Changing a nanobody against a VOC domain-containing protein

The target is a VOC domain-containing protein, possibly just one domain of it, and the binder is a 121-residue nanobody.

Target sequence: MKKVTGIGGVFFKCKDPKAMNEWYQKNLGIDAGQYGASFEWYEDAEGTKKGLTQWATFPDTSKYFDPSDKGFMINYRVENLEVLVGELKAGGVTILDAIETYDYGKFVHILDAEGNKIQLWEPID

Starting nanobody: QVQLQESGGGLVQAGGSLRLSCAASGRIFGLDPVGWFRQAPGKEREFVAAINEASEITNYADSVKGRFTISRDNAKNTVYLQMNSLKPEDTAVYYCAAMSFFSRSRTYDYWGQGTQVTVSS

The site is rich in aromatic side chains. The target presents F11, E40, Q54, F58, Y102, F107 and W121 on strands, Q34, Y35, S62, D103 and Y104 on loops, and Y64 on a helix. Numbering runs sequentially along each chain, with no antibody scheme. All structures and effects on binding below come from computer prediction, and none from measurements at the bench.

1. Carrying Y110D in CDR3, the binder is predicted to bind about as well as the starting design. The tyrosine hydrogen bonds to target D103, while the shorter aspartate finds no steady partner. Binder R27 also loses its salt bridge to target E100, and binder F29 picks up target Y104. The lost interactions seem dispensable or compensated, and the starting design stays.

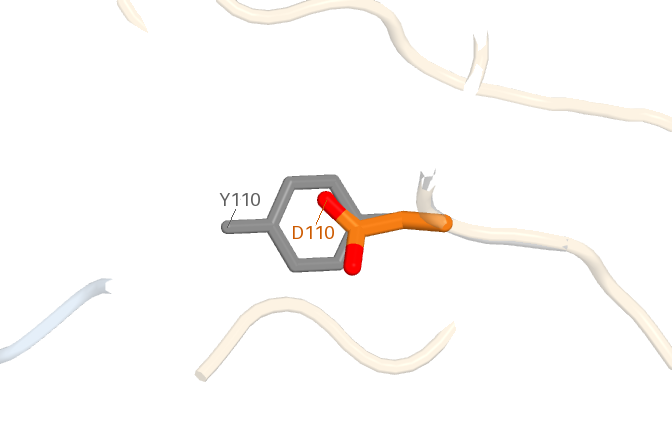
Y110D, with the old binder laid onto the new pose and no target residue near enough to draw; close-ups show old side chains in gray, new ones in orange and target residues in blue. Dashes in these pictures mark polar contacts in a single prediction; the discussion ignores those that don't recur across predictions.

2. Here's what M99V in CDR3 does to this binder: it lowers predicted affinity. Both side chains pack against target Y35, and binder I28 even gains target Y102, so the contacts don't explain the drop. Perhaps a long, flexible methionine fits the ring better than a short, branched valine. M99 stays.

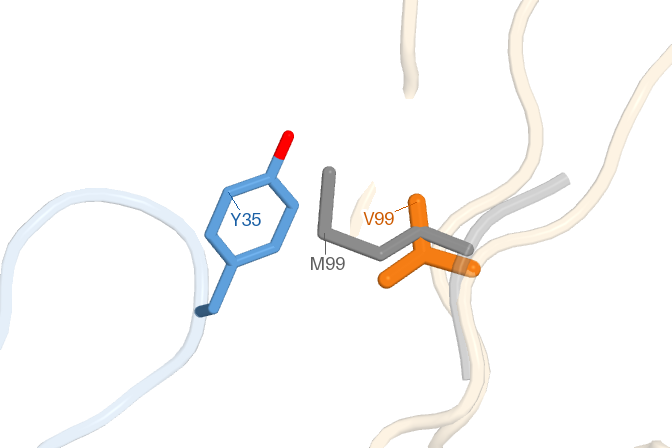
M99V beside target Y35.

3. The R27F, R104E, R106Y variant's predicted affinity sinks far below that of the best design so far. The model cannot place it reliably on the target. The original arginines supply salt bridges, from binder R27 to target E100 and binder R104 to target E40, while binder R106 lies against target Y35. A glutamate facing E40 could be repelled, but the blame can't be divided, and nothing is kept.

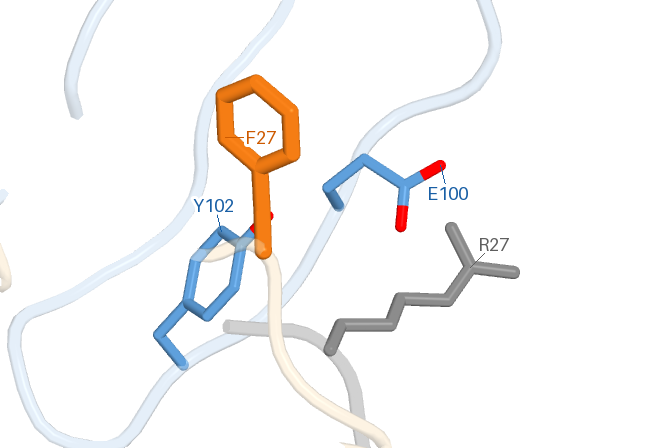
R27F laid onto the earlier design's pose, with target E100 and Y102.

4. With P33S, F102L and R104W, the binder is expected to bind far worse, and no dependable pose emerges. Before the changes, binder P33 rests on target Y35, binder F102 sits among target F11, Q54, Y104, F107 and W121, and binder R104 pairs with target E40. Loop stiffness, aromatic packing and charge all change together, so the cause is unclear. The candidate is dropped.

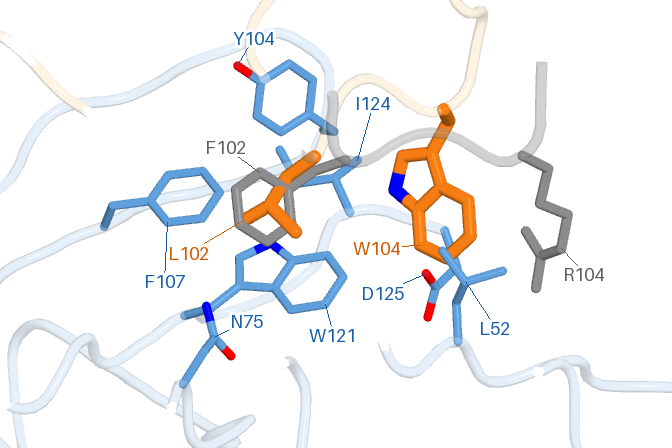
F102L and R104W near target L52, Y104, F107, W121 and D125.

5. Here's what F29N, N52L and R104S do together: they raise predicted affinity. In CDR1, N29 keeps target Y102, gives up Y64 and F107, and hydrogen bonds to target Y104. In CDR2, the new leucine trades a hydrogen bond to the backbone of target Q34 for packing on target Y35. In CDR3, S104 hydrogen bonds to target E40, replacing the arginine's salt bridge and its reach to target K50, L52 and D125. The pose shifts, bringing binder D32 against target Y104 and binder A54 against target S62 and Y64. No single change can claim the gain, and all three go forward.

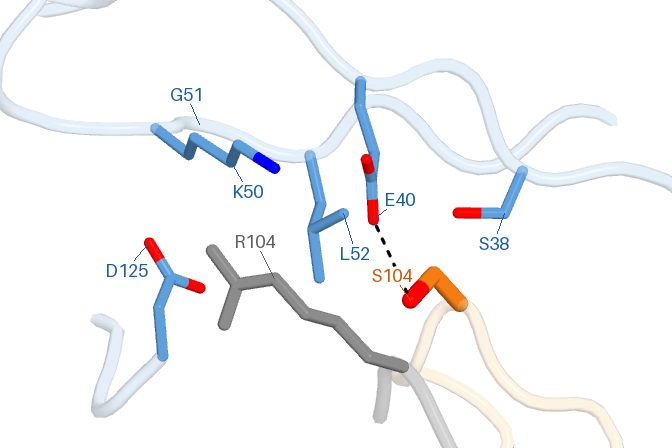
R104S with target S38, E40, K50, L52 and D125.

6. The Y108E variant's affinity probably falls below that of the best design so far. This CDR3 tyrosine only grazes target Y35, and glutamate makes no lasting contact. Binder S104 also lets go of target E40, although binder L31 and I57 gain packing. The effect may be indirect, through the shape of CDR3. Y108 stays.

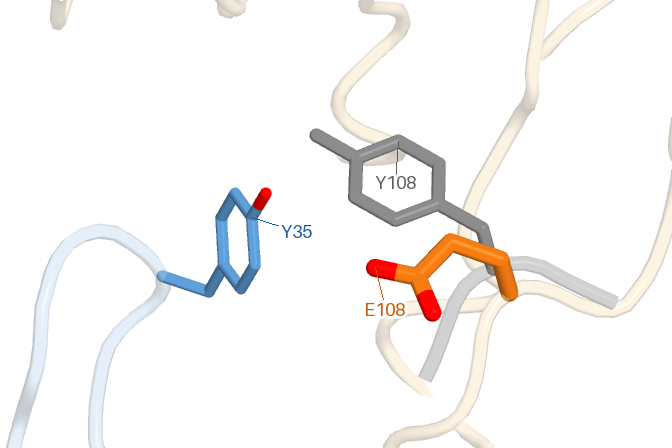
Y108E beside target Y35.

7. Carrying G30S in CDR1, the binder is predicted to bind better. Glycine has no steady contact, and serine merely brushes target Y64. Elsewhere, binder F101 gains a backbone hydrogen bond to target Q54, and binder E56 and R106 pack on target P59 and Y35, respectively. Serine allows fewer backbone conformations than glycine, so it may help by steadying the loop. It is carried forward.

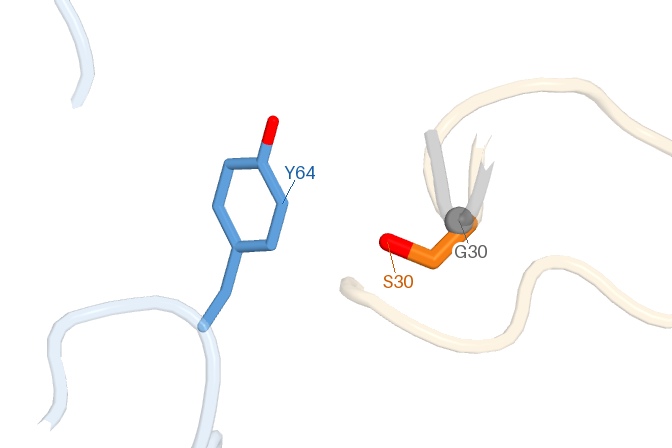
G30S beside target Y64.

8. Here's what P33G, E56S and S103L do to this binder: they sharply lower predicted affinity. No trustworthy pose is found. In the best design so far, binder P33 packs on target Y35, binder E56 hydrogen bonds to target T61 and the backbone of S62, and the backbone of binder S103 bonds to target Q54. A looser CDR1, lost polar contacts or added bulk could each matter. None is kept.

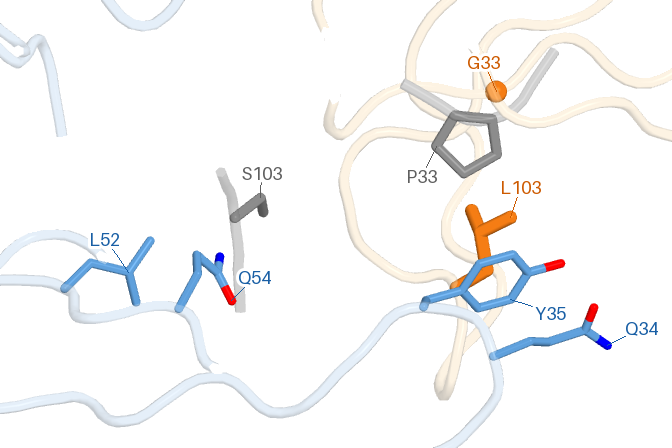
S103L and P33G laid onto the earlier design's pose, with target Q34, Y35, L52 and Q54.

9. The F102L variant's predicted affinity sinks far below that of the best design so far. Leucine still meets target Q54, Y104, F107 and W121 but no longer reaches target F11, and binder E56 loses packing on target P59 and T61. Being hydrophobic is apparently not enough here: the aromatic pocket seems to need the reach and flat face of a ring. F102 stays.

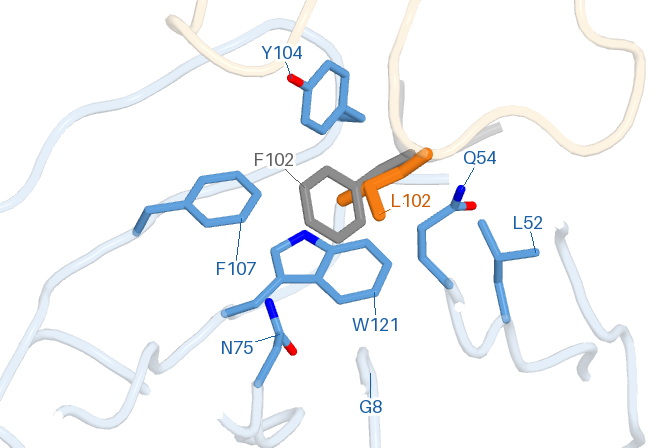
F102L among target Q54, Y104, F107 and W121.

10. Carrying S55M in CDR2, the binder is predicted to bind far better. Serine only skims target T57, F58 and P59, whereas methionine packs against both target Y35 and F58. Binder I57 also gains Y35, though binder F101 and R106 lose contacts with target A56 and G36, respectively. A long, flexible nonpolar side chain plausibly fills space by the two rings that serine leaves empty. M55 joins the best design so far.

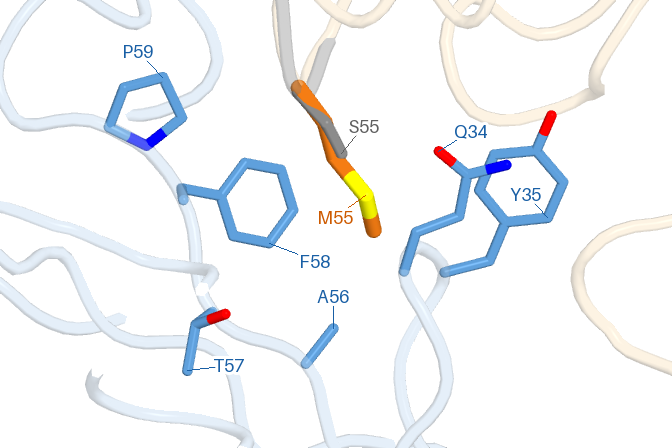
S55M with target Y35, T57, F58 and P59.

11. Here's what F102P does to this binder: it lowers predicted affinity. Proline retains target Q54, Y104 and W121 but misses F11 and F107. The flanking binder residues F101 and S103 also lose their backbone hydrogen bonds to target Q54, suggesting a distorted loop as well as an underfilled pocket. F102 is retained.

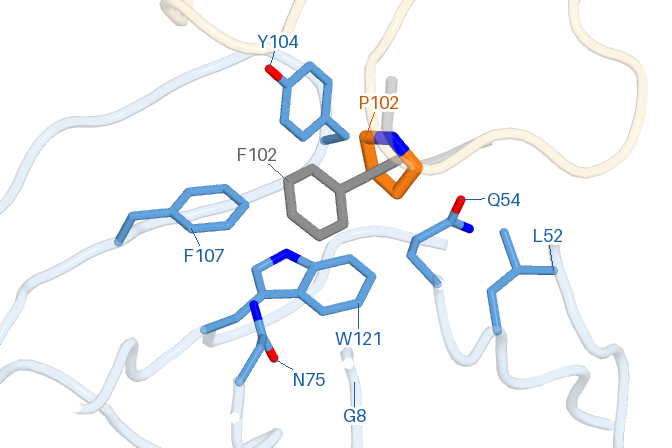
F102P among target Q54, Y104, F107 and W121.

12. The S30R, M55G, S104R variant's affinity probably drops far below that of the best design so far. Binder R30 packs on target Y64, and binder R104 restores the salt bridge to target E40. Glycine, however, gives up methionine's packing on target Y35 and F58, and neighboring binder E56 loses target P59 and T61. Removing M55 is a likely contributor given candidate 10, though it isn't isolated here. The set is dropped.

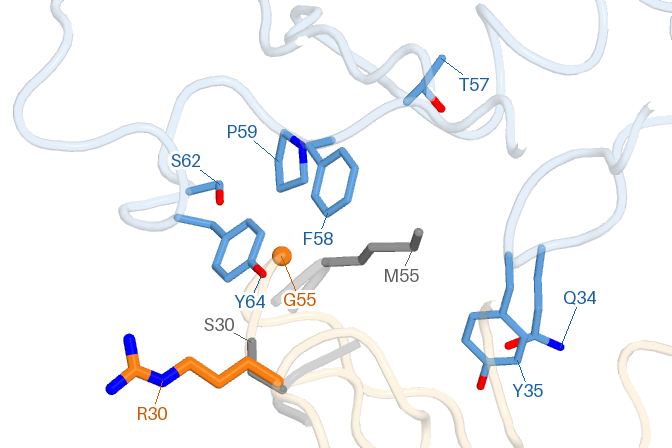
M55G and S30R with target Y35, F58, P59, S62 and Y64.

13. Carrying N29S, the binder is predicted to bind like the best design so far. Serine still packs on target Y102 but lacks asparagine's hydrogen bond to target Y104. That bond appears to be worth little, perhaps because water can satisfy the same polar groups. With no gain, N29 stays.

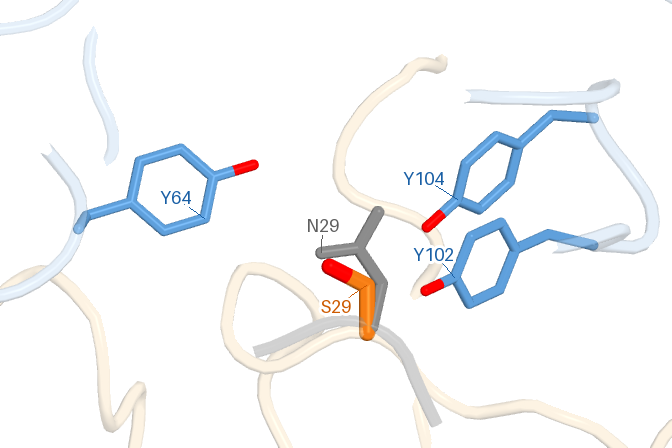
N29S with target Y64, Y102 and Y104.

14. Here's what N29Y, A54L and F102M do together: they greatly lower predicted affinity. Binder Y29 hydrogen bonds to target Y64 and Q119 and packs on target Y102, Y104 and F107. Binder L54 keeps alanine's contacts with target S62 and Y64. Binder M102 loses target F11 and F107, which echoes the earlier replacements of F102 and makes it the leading suspect, though unproven. None of the changes is kept.

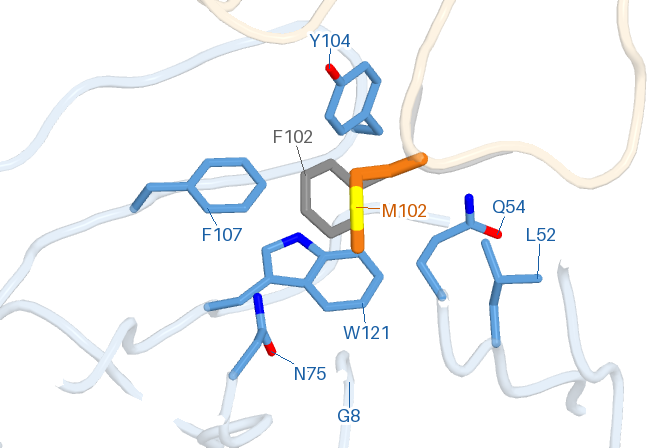
F102M among target Q54, Y104, F107 and W121.

15. The S30H, D32L, R106T variant's predicted affinity falls far below that of the best design so far. Binder H30 gains packing on target Y64, binder L32 touches target Y104 without aspartate's hydrogen bond, and binder T106 loses arginine's light touch on target Y35, S38 and Q54. Hydrogen bonds from binder N29, S103 and Y110 disappear too. This wider loss of polar contacts may explain the result, and the set is discarded.

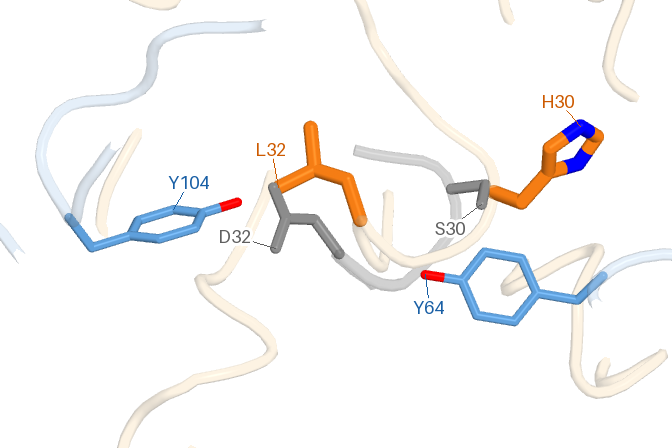
D32L and S30H with target Y64 and Y104.

16. Carrying I57V, F102E and Y108F, the binder is expected to bind far worse. Binder V57 loses isoleucine's packing on target Q34 and Y35, while binder F108 settles against Y35. Binder E102 keeps only target Y104 and W121 and brings its negative charge close to target D125. Binder F101 picks up target Y104, F107 and W121, evidently without rescuing the fit. An acid in this aromatic pocket is a plausible cause, among others, and nothing goes forward.

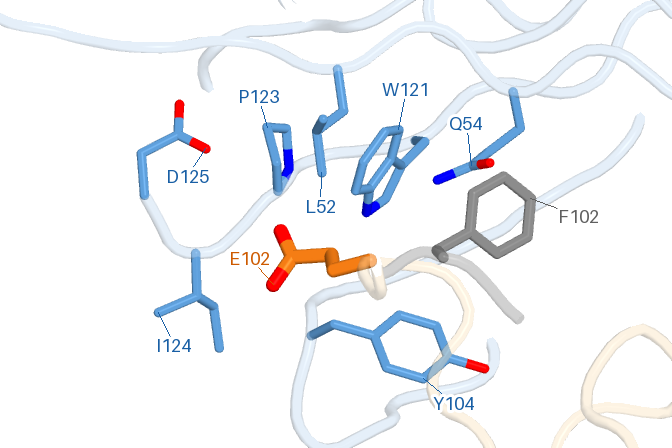
F102E with target Q54, Y104, W121 and D125.

17. Here's what N29G does to this binder: it leaves predicted affinity about unchanged. Asparagine's packing on target Y102 and hydrogen bond to target Y104 give way to faint contact with both. Together with N29S, this suggests that the side chain contributes little in this pose. N29 remains.

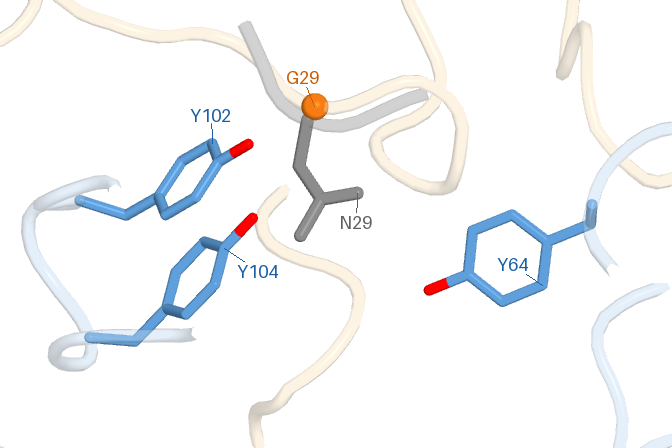
N29G with target Y64, Y102 and Y104.

18. The M99N variant's affinity probably sinks below that of the best design so far. The shorter, polar asparagine loses target Y35, and new packing by binder R27 and F101 doesn't make up for it. As valine also does worse, methionine's length combined with its nonpolar character seems to matter. M99 stays.

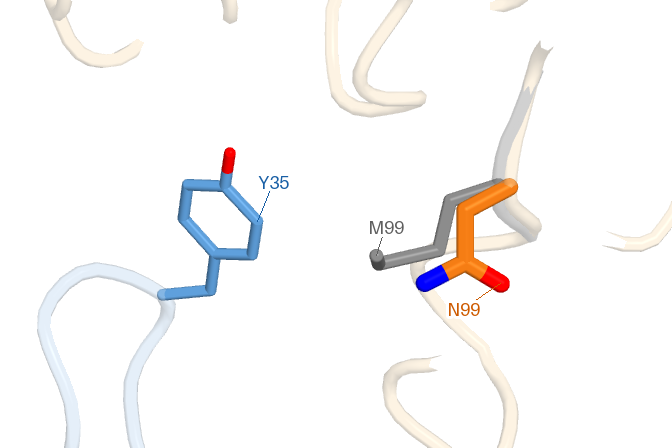
M99N beside target Y35.

The best design overall is candidate 10, which carries F29N, G30S, N52L, S55M and R104S. It is predicted to bind far better than the start, with a confidently modelled interface.

Final sequence: QVQLQESGGGLVQAGGSLRLSCAASGRINSLDPVGWFRQAPGKEREFVAAILEAMEITNYADSVKGRFTISRDNAKNTVYLQMNSLKPEDTAVYYCAAMSFFSSSRTYDYWGQGTQVTVSS

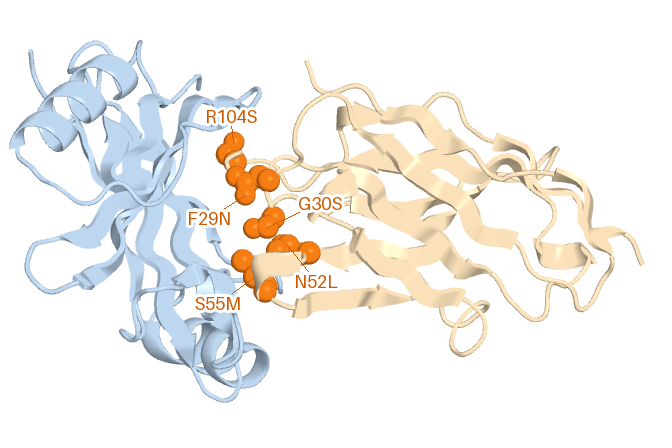
The whole final complex, with the target in pale blue, the binder in pale orange and side chains that differ from the start as orange spheres.

The predictions favor a binder that covers two aromatic patches on this target. The pocket of target F11, Q54, Y104, F107 and W121 suits phenylalanine at binder position 102, flanked by backbone hydrogen bonds from binder F101 and S103 to Q54. The surface around target Y35 and F58 suits long nonpolar side chains, especially methionine at binder positions 55 and 99, with binder L31, P33, L52 and I57 packing alongside.

Around these patches, the favored design has serine in place of glycine at binder position 30. It also makes polar contacts from binder D32, E56 and S104 to target Y104, T61 and E40, respectively, though their separate worth is untested. Binder position 29 accepts asparagine, serine or glycine about equally, and position 110 tolerates aspartate in the starting design.

The predictions argue against giving up the ring at binder position 102, shortening the side chains at 55 or 99, or placing glutamate at 108. They also caution against trusting new contacts alone, since several candidates gain some and still fare much worse.